# Single-residue edits in a nanobody designed against a Streptomyces carrier domain

The target is a carrier domain-containing protein from Streptomyces, possibly one domain of it: MEYLGATVEELRELPPHEFRKAVEALVAQEFRTALYMTEDEELPLDVGFFDLGLTSLRLSDIKQVLETRLQQEIDIAVLFRRPTVGQLIDYLSGE

The starting binder is a nanobody, numbered sequentially along its chain: QVQLQESGGGLVQPGGSLRLSCAASGTISSISLMGWYRQAPGKERELVASITSRGGTIYAESVEGRFTISRDNVKNTLYLQMNSLKPEDTAMYYCRDITRQSWGQGTQVTVSS

Modelled complex:
């Protein structure tokens, strides 16, 4: 997937709808990894992080990876205010 | 119409074992993430264990090493083997198709002497 290999500079030059797709791909990759899911498994987008079995420690790890990939600070409070994969994607895409 | 039906709950002494089953009345998607949740009196519902369609598992820290989740996709059945039960495991246990966000009605587990 070309988005998974793009630099942050390349990502930020994308039109808004393509930027959103890139964020979707990056976020989904990290959550699938944390949930031991393969690419062909459906990632639940509307289930709370703790309902998926993620711990605060695991969420902190995901946050750090996403901050590195997006070159963007993510306030930890966002993960509690927007506690689903779909909501996190919305936040990171600028809504 | 898809429904999840739990069974296997009951009263058991500390240190005992129970095996919970969850049968679907329809077809569980072969790609569904499935889970067992529990709710003790006065507490919020919490995930106990989950299992992916390919067999990846996550356990709550409080049950790891004592509980084992498994699934039989041929029989459309989810299982929870609960060993070394403690009074703290007393709760209503719910089966959930997490992908479809479908809940069973629950089966009571009571661990008491």
């Amino acid at each position: 997937m070309e988005y998974l290999g793009a630099t942050v500079e390349e990502l930020r030059e994308l039109p808004p709808h393509e930027f959103r797709k890139a964020v979707e791909a990056l976020v989904a990759q990290e959550f699938r990894t944390a949930l031991y899911m393969t690419e062909d498994e459906e990632l639940p987008l509307d289930v709370g992080f703790f309902d998926l079995g993620l711990t605060s420690l695991r969420l902190s790890d995901i946050k750090q990876v996403l901050e590195t990939r997006l070159q963007q600070e993510i306030d930890i409070a966002v993960l509690f205010r927007r506690p689903t994969v779909g909501q996190l994607i919305d936040y990171l895409s600028g809504e | 119409q898809v429904q999840l039906q739990e069974s296997g709950g009951g009263l058991v002494q500390p240190g005992g074992s129970l095996r919970l089953s969850c049968a679907a009345s329809g077809t569980i998607s072969s790609i569904s993430l499935m889970g067992w949740y529990r709710q003790a009196p006065g507490k919020e519902r919490e995930l106990v264990a989950s299992i992916t369609s390919r067999g990846g598992t996550i356990y709550a820290e409080s049950v790891e090493g004592r509980f084992t989740i498994s699934r039989d996709n041929v029989k459309n059945t989810l299982y929870l083997q609960m060993n070394s039960l403690k009074p703290e495991d007393t709760a209503m246990y719910y089966c959930r198709d997490i992908t479809r966000q479908s809940w069973g009605q629950g089966t009571q587990v009571t661990v008491s002497s």

All structures and binding changes described here are computational predictions, not experimental observations.

Variant 1. The CDR2 edit I58Y is predicted to weaken binding greatly relative to the starting design, which is the first baseline. The binder's I58 rests against target L35, Y36 and G53, whereas the tyrosine variant cannot be placed on the target with confidence. A larger ring with a polar tip may fit poorly where a branched aliphatic side chain lies. I58 is kept.

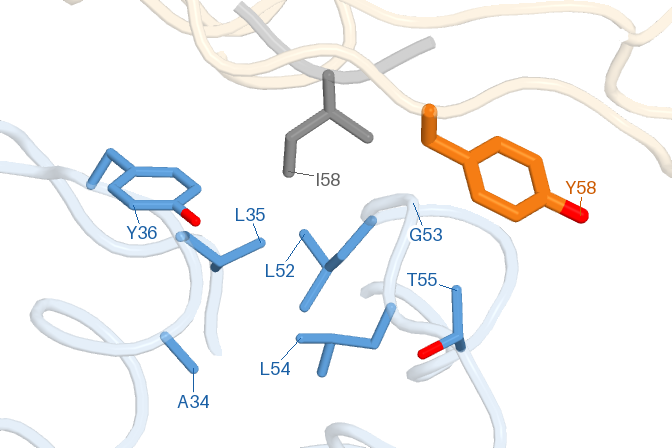
I58Y near target L35, Y36 and G53, with the old side chain gray, the new one orange and target residues blue. These views use one predicted model apiece and draw its polar contacts as dashes; only those that persist from model to model count as bonds in the text.

Variant 2. With L33K in CDR1, the modelled interface deteriorates sharply. The leucine only grazes target P44 and L52, yet its replacement leaves no reliable bound arrangement. Both target residues are nonpolar, so a lysine here probably brings a charge into surroundings that cannot compensate for it. The edit is dropped.

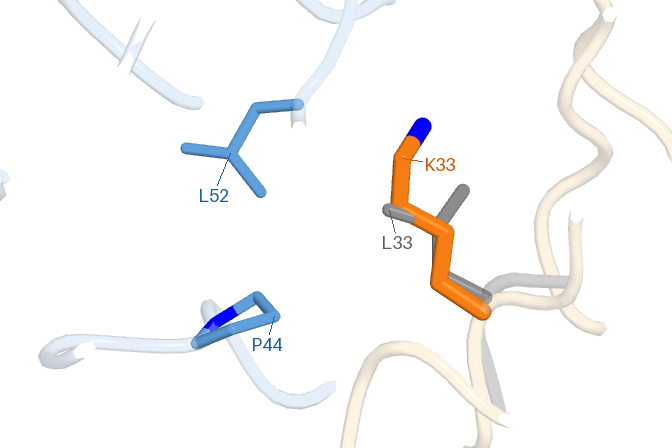
L33K beside target P44 and L52.

Variant 3. T99S, in CDR3, leaves predicted binding about the same. Serine lies against target E42 as threonine does, and the binder's I31 gains a backbone-to-backbone hydrogen bond with E42, to no net benefit. The threonine methyl group appears to contribute little, and the baseline stands.

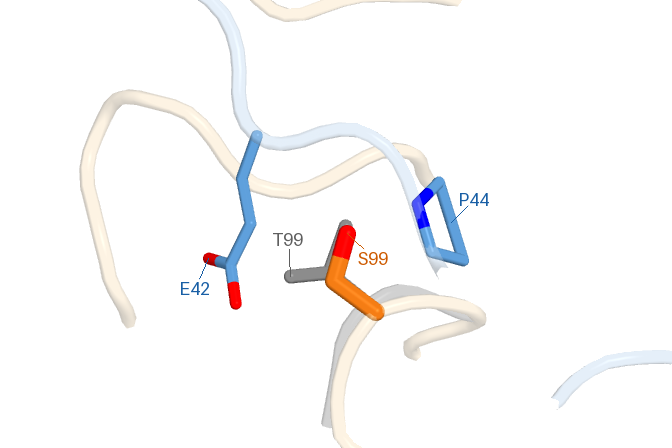
T99S with target E42 and P44.

Variant 4. At the same position, T99I makes the modelled interaction stronger. Isoleucine preserves the contact with target E42 and also reaches P44 in the same loop. Exchanging a hydroxyl for a larger hydrocarbon group plausibly lets the side chain cover the proline ring, which neither threonine nor serine does. This variant becomes the baseline.

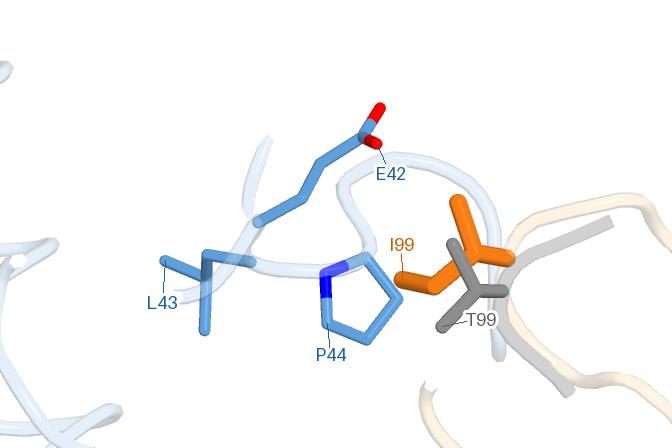
T99I alongside target E42, L43 and P44.

Variant 5. The modelled interaction gets much weaker with I58S in CDR2. In the baseline the isoleucine sits against target L35 and Y36; with serine, the position of the binder is uncertain. Since both a larger and a smaller hydroxyl-bearing residue fare poorly, the site seems to favor a nonpolar side chain of about isoleucine's size. I58 remains.

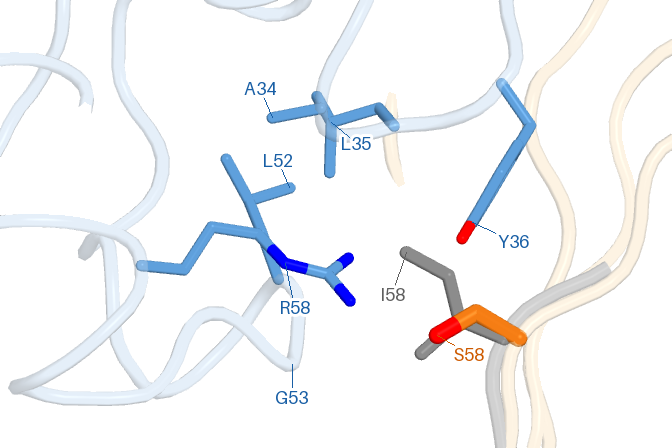
I58S near target L35, Y36 and G53, with the variant laid onto the earlier design's pose.

Variant 6. S32K, in CDR1, is predicted to strengthen binding. The serine has no consistent contact with the target, while lysine forms a salt bridge with target E42. Its length and positive charge suit this acidic loop, which likely explains the gain and contrasts with lysine at neighboring binder position 33. The baseline now carries S32K and T99I.

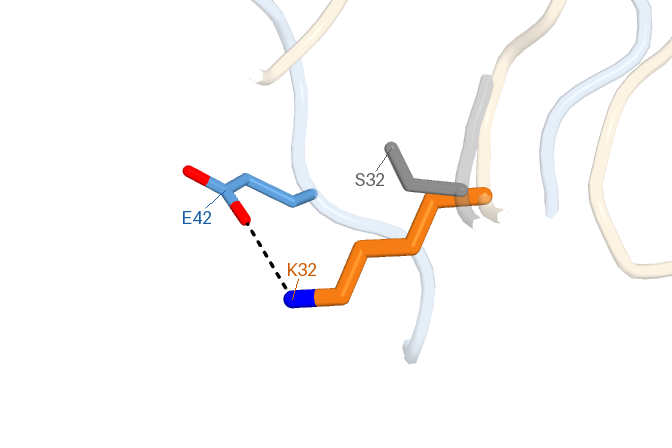
S32K and target E42.

Variant 7. On introducing Q101F in CDR3, the modelled interface deteriorates greatly. The baseline glutamine hydrogen-bonds to target D46, and the phenylalanine variant yields no dependable pose. The ring cannot replace that bond and would set a bulky nonpolar group beside a carboxylate, either of which could contribute. Q101 is retained.

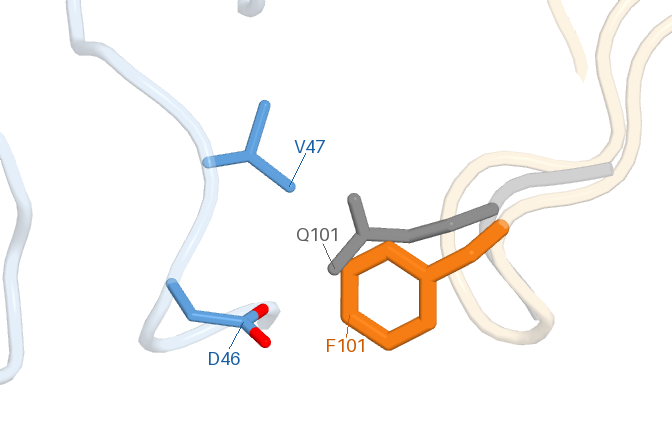
Q101F near target D46 and V47, with the variant superimposed on the earlier design's pose.

Variant 8. The CDR2 edit G56D is predicted to weaken binding severely. Glycine makes only glancing contact with target Y36, and with aspartate the bound arrangement is unresolved. An added negative charge may be unwelcome near the acidic stretch of the target loop that includes E41. The baseline is unchanged.

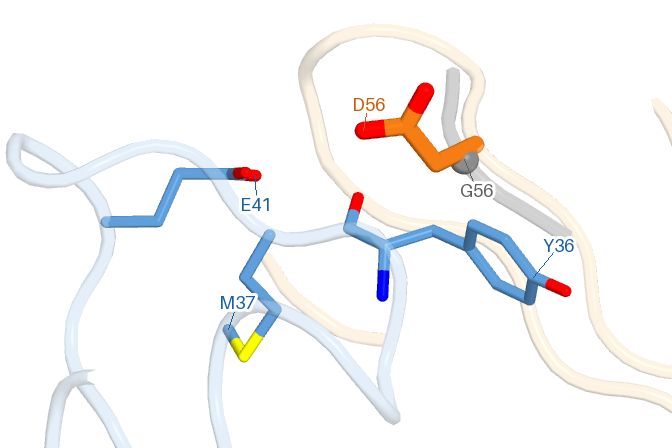
G56D near target Y36, M37 and E41, with the variant laid onto the earlier design's pose.

Variant 9. T52Y, also in CDR2, makes the modelled interaction far weaker. The threonine hydrogen-bonds to target E41, but no trustworthy pose emerges with tyrosine. Although tyrosine also has a hydroxyl, its ring is probably too large for the space between CDR2 and the target loop. The edit is discarded.

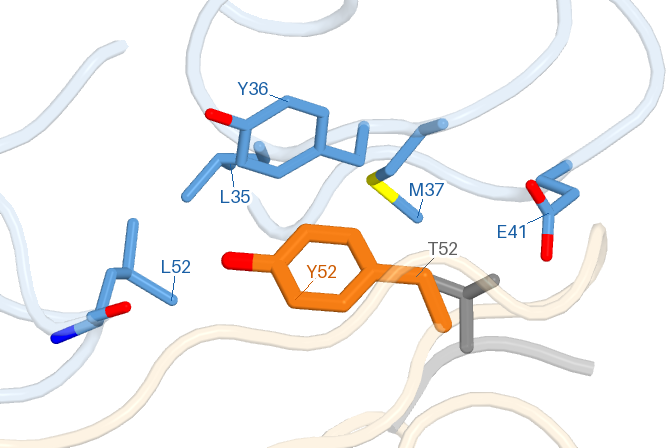
T52Y near target Y36, M37 and E41, with the variant overlaid on the earlier design's pose.

Variant 10. Predicted binding is essentially unchanged by G56A in CDR2. Alanine turns glycine's light touch on target Y36 into fuller contact. Elsewhere, binder I98 gains contact with target P44 and binder Q101 with target V47, while binder I58 loses target G53. A small neutral side chain thus appears tolerable without being useful, and G56 stays.

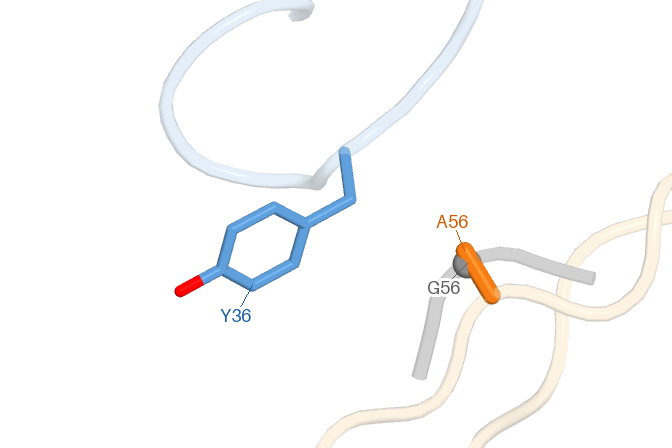
G56A next to target Y36.

Variant 11. With S50G in CDR2, the modelled interface deteriorates drastically. The serine just brushes target L52, yet the glycine variant has no well-defined placement. So slight a contact does not explain the result; glycine may loosen the binder's local structure. S50 is kept.

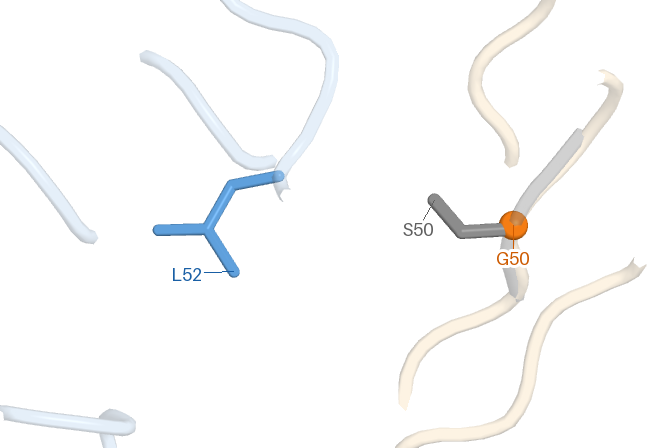
S50G near target L52, with the variant laid onto the earlier design's pose.

Variant 12. The CDR2 edit S53R has little effect on the modelled interaction. Serine hydrogen-bonds to target E41 through both its backbone and its side chain. Arginine keeps the backbone bond and trades the other for a salt bridge with target D40 and a hydrogen bond to the D40 backbone, while binder I98 gains contact with target P44. The gains and loss may cancel, and the baseline holds.

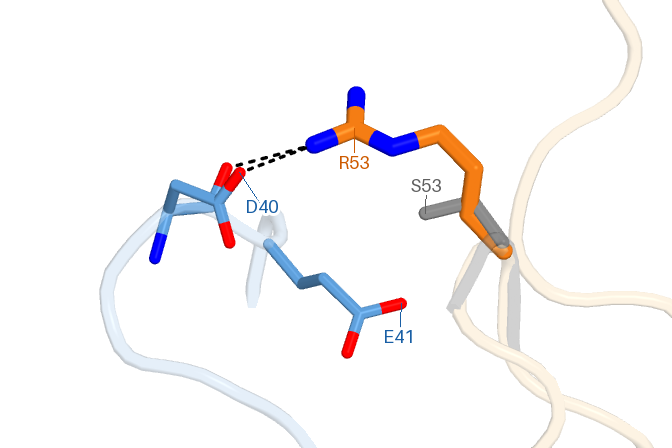
S53R with target D40 and E41.

Variant 13. I58E, in CDR2, is predicted to weaken binding heavily. Isoleucine's packing against target L35, Y36 and G53 gives way to an uncertain pose. A carboxylate is a poor match for this largely nonpolar patch, consistent with the preference inferred from tyrosine and serine. The isoleucine stays.

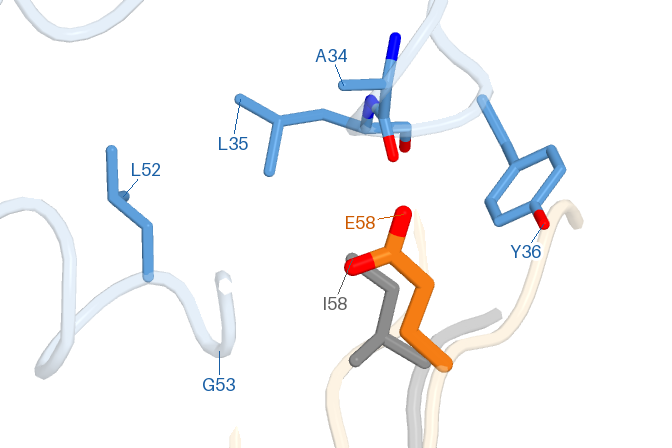
I58E near target L35, Y36 and G53, with the variant superimposed on the earlier design's pose.

Variant 14. With S53K in CDR2, the modelled interface is about as good as the baseline's. Lysine retains the backbone hydrogen bond to target E41 but loses serine's side-chain bond and forms no salt bridge. Serine, arginine and lysine all share the backbone bond, suggesting that it matters more than the side chain in this pose. S53 is retained.

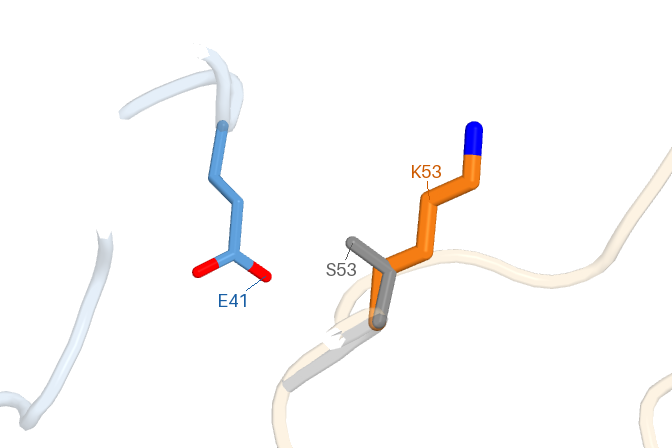
S53K beside target E41.

Variant 15. The modelled interaction gets far weaker with I99D in CDR3. Isoleucine lies against target E42 and P44, whereas the aspartate variant cannot be positioned reliably. Neutral polar residues were tolerated here, so repulsion from E42 probably adds to the loss of nonpolar contact with the proline. I99 remains.

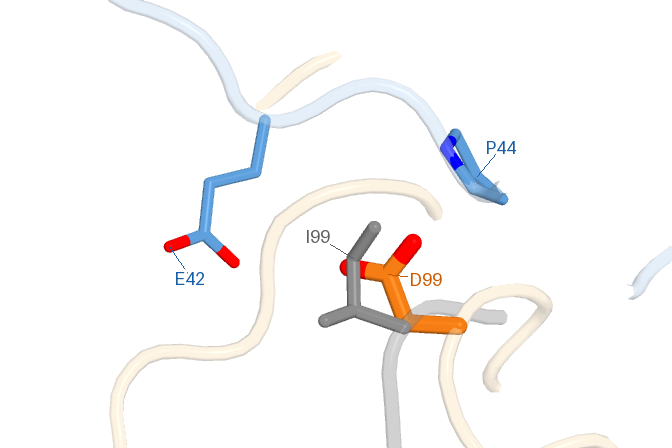
I99D with target E42 and P44.

Variant 16. I98L, in CDR3, makes no appreciable difference to predicted binding. Isoleucine packs against target V47, while leucine makes only light contact with V47, P44, D51 and L52. The two side chains have the same volume and similar nonpolar character, which may matter more here than their branching. The baseline is kept.

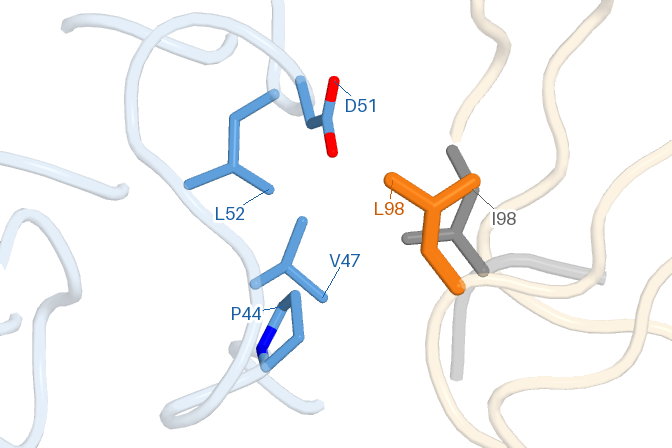
I98L among target P44, V47, D51 and L52.

Variant 17. With the CDR2 edit G56P, the modelled interface deteriorates. Proline presses on target Y36, which glycine only skims, and the binder shifts. Binder K32 moves its salt bridge from target E42 to D40, and binder L33 moves from target P44 to L35. The binder's framework Y37 gains a hydrogen bond to the target F50 backbone, while binder T52 loses its bond to target E41. Because alanine is tolerated, proline's backbone restriction is a plausible cause. The edit is not adopted.

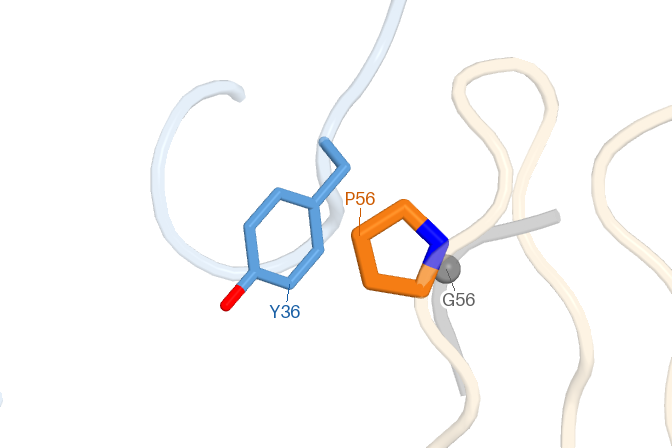
G56P beside target Y36, with the old binder laid onto the new pose.

Variant 18. T52G, in CDR2, is predicted to strengthen binding. Threonine's hydrogen bond to target E41 disappears, glycine lightly touches target L35 and Y36, and the pose shifts. Binder L33 moves from target P44 to L35, and binder Y37 gains hydrogen bonds to the backbone of target F50 and G53. Binder K32 loses its salt bridge with target E42, and binder S53 its backbone bond to target E41. Removing the side chain may let the binder settle into a better fit, though a partly similar shift with G56P brought no benefit. T52G joins the baseline.

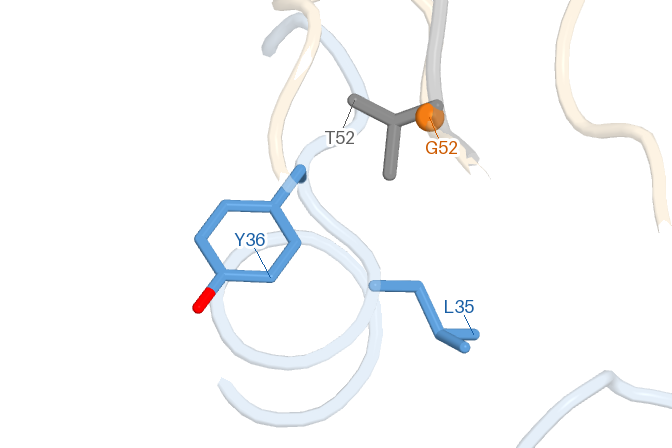
T52G near target L35 and Y36, with the old binder laid onto the new pose.

Variant 19. At the same position, G52P makes the modelled interaction much weaker. Glycine's light contacts with target L35 and Y36 become equally light ones with Y36, M37 and E41, and the preceding shift largely reverses. Binder K32 regains target E42, binder S53 its backbone bond to target E41, and binder L33 returns from target L35 to P44. Binder Y37 loses its bonds to target F50 and G53. These contacts resemble those seen with threonine and do not fully explain so large a drop; proline may also strain CDR2. G52 is kept.

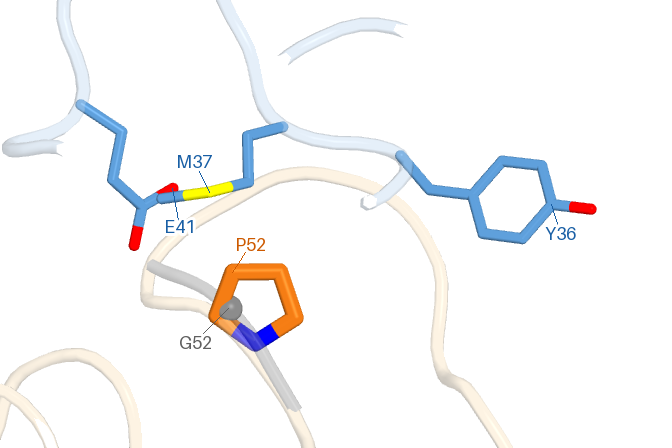
G52P near target Y36, M37 and E41, with the old binder laid onto the new pose.

The best design overall is variant 18, which combines S32K, T52G and T99I and is predicted to bind far more strongly than the starting design, with a confidently modelled interface.

Its sequence is: QVQLQESGGGLVQPGGSLRLSCAASGTISSIKLMGWYRQAPGKERELVASIGSRGGTIYAESVEGRFTISRDNVKNTLYLQMNSLKPEDTAMYYCRDIIRQSWGQGTQVTVSS

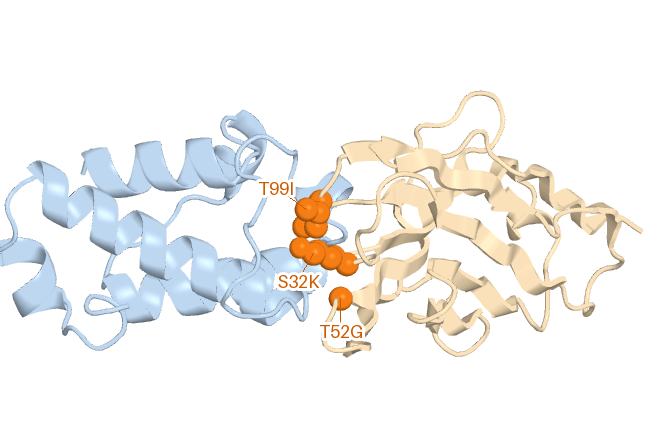
The whole final complex, with the target pale blue, the binder pale orange and side chains that differ from the start as orange spheres.

Against this target, the predictions favor nonpolar side chains over its hydrophobic patches and hydrogen bonds to its exposed backbone. In the final model, binder L33 covers target L35 and M37, binder L47 meets target G53 and L54, binder I98 meets target L52, and binder I99 covers target P44. Binder I58, preferred over every replacement tried in the earlier pose, now lies against target R58. Among the polar contacts, binder Y37 bonds to the backbone of target F50, D51 and G53, binder S50 to that of G53, and binder R96 to that of D51. The backbones of binder S53 and R54 bond to that of target Y36, and binder Q101 hydrogen-bonds to target D46.

The predictions also favor glycine at binder position 52, glycine or alanine at 56, and keeping serine at 50. Lysine at 32 helped when it reached target E42, but that salt bridge is absent from the final pose, so its remaining value is uncertain. They disfavor acidic residues at binder positions 56, 58 and 99, lysine at 33, aromatic rings at 52, 58 and 101, and proline at 52 or 56, although most of these were tested only before the pose shifted.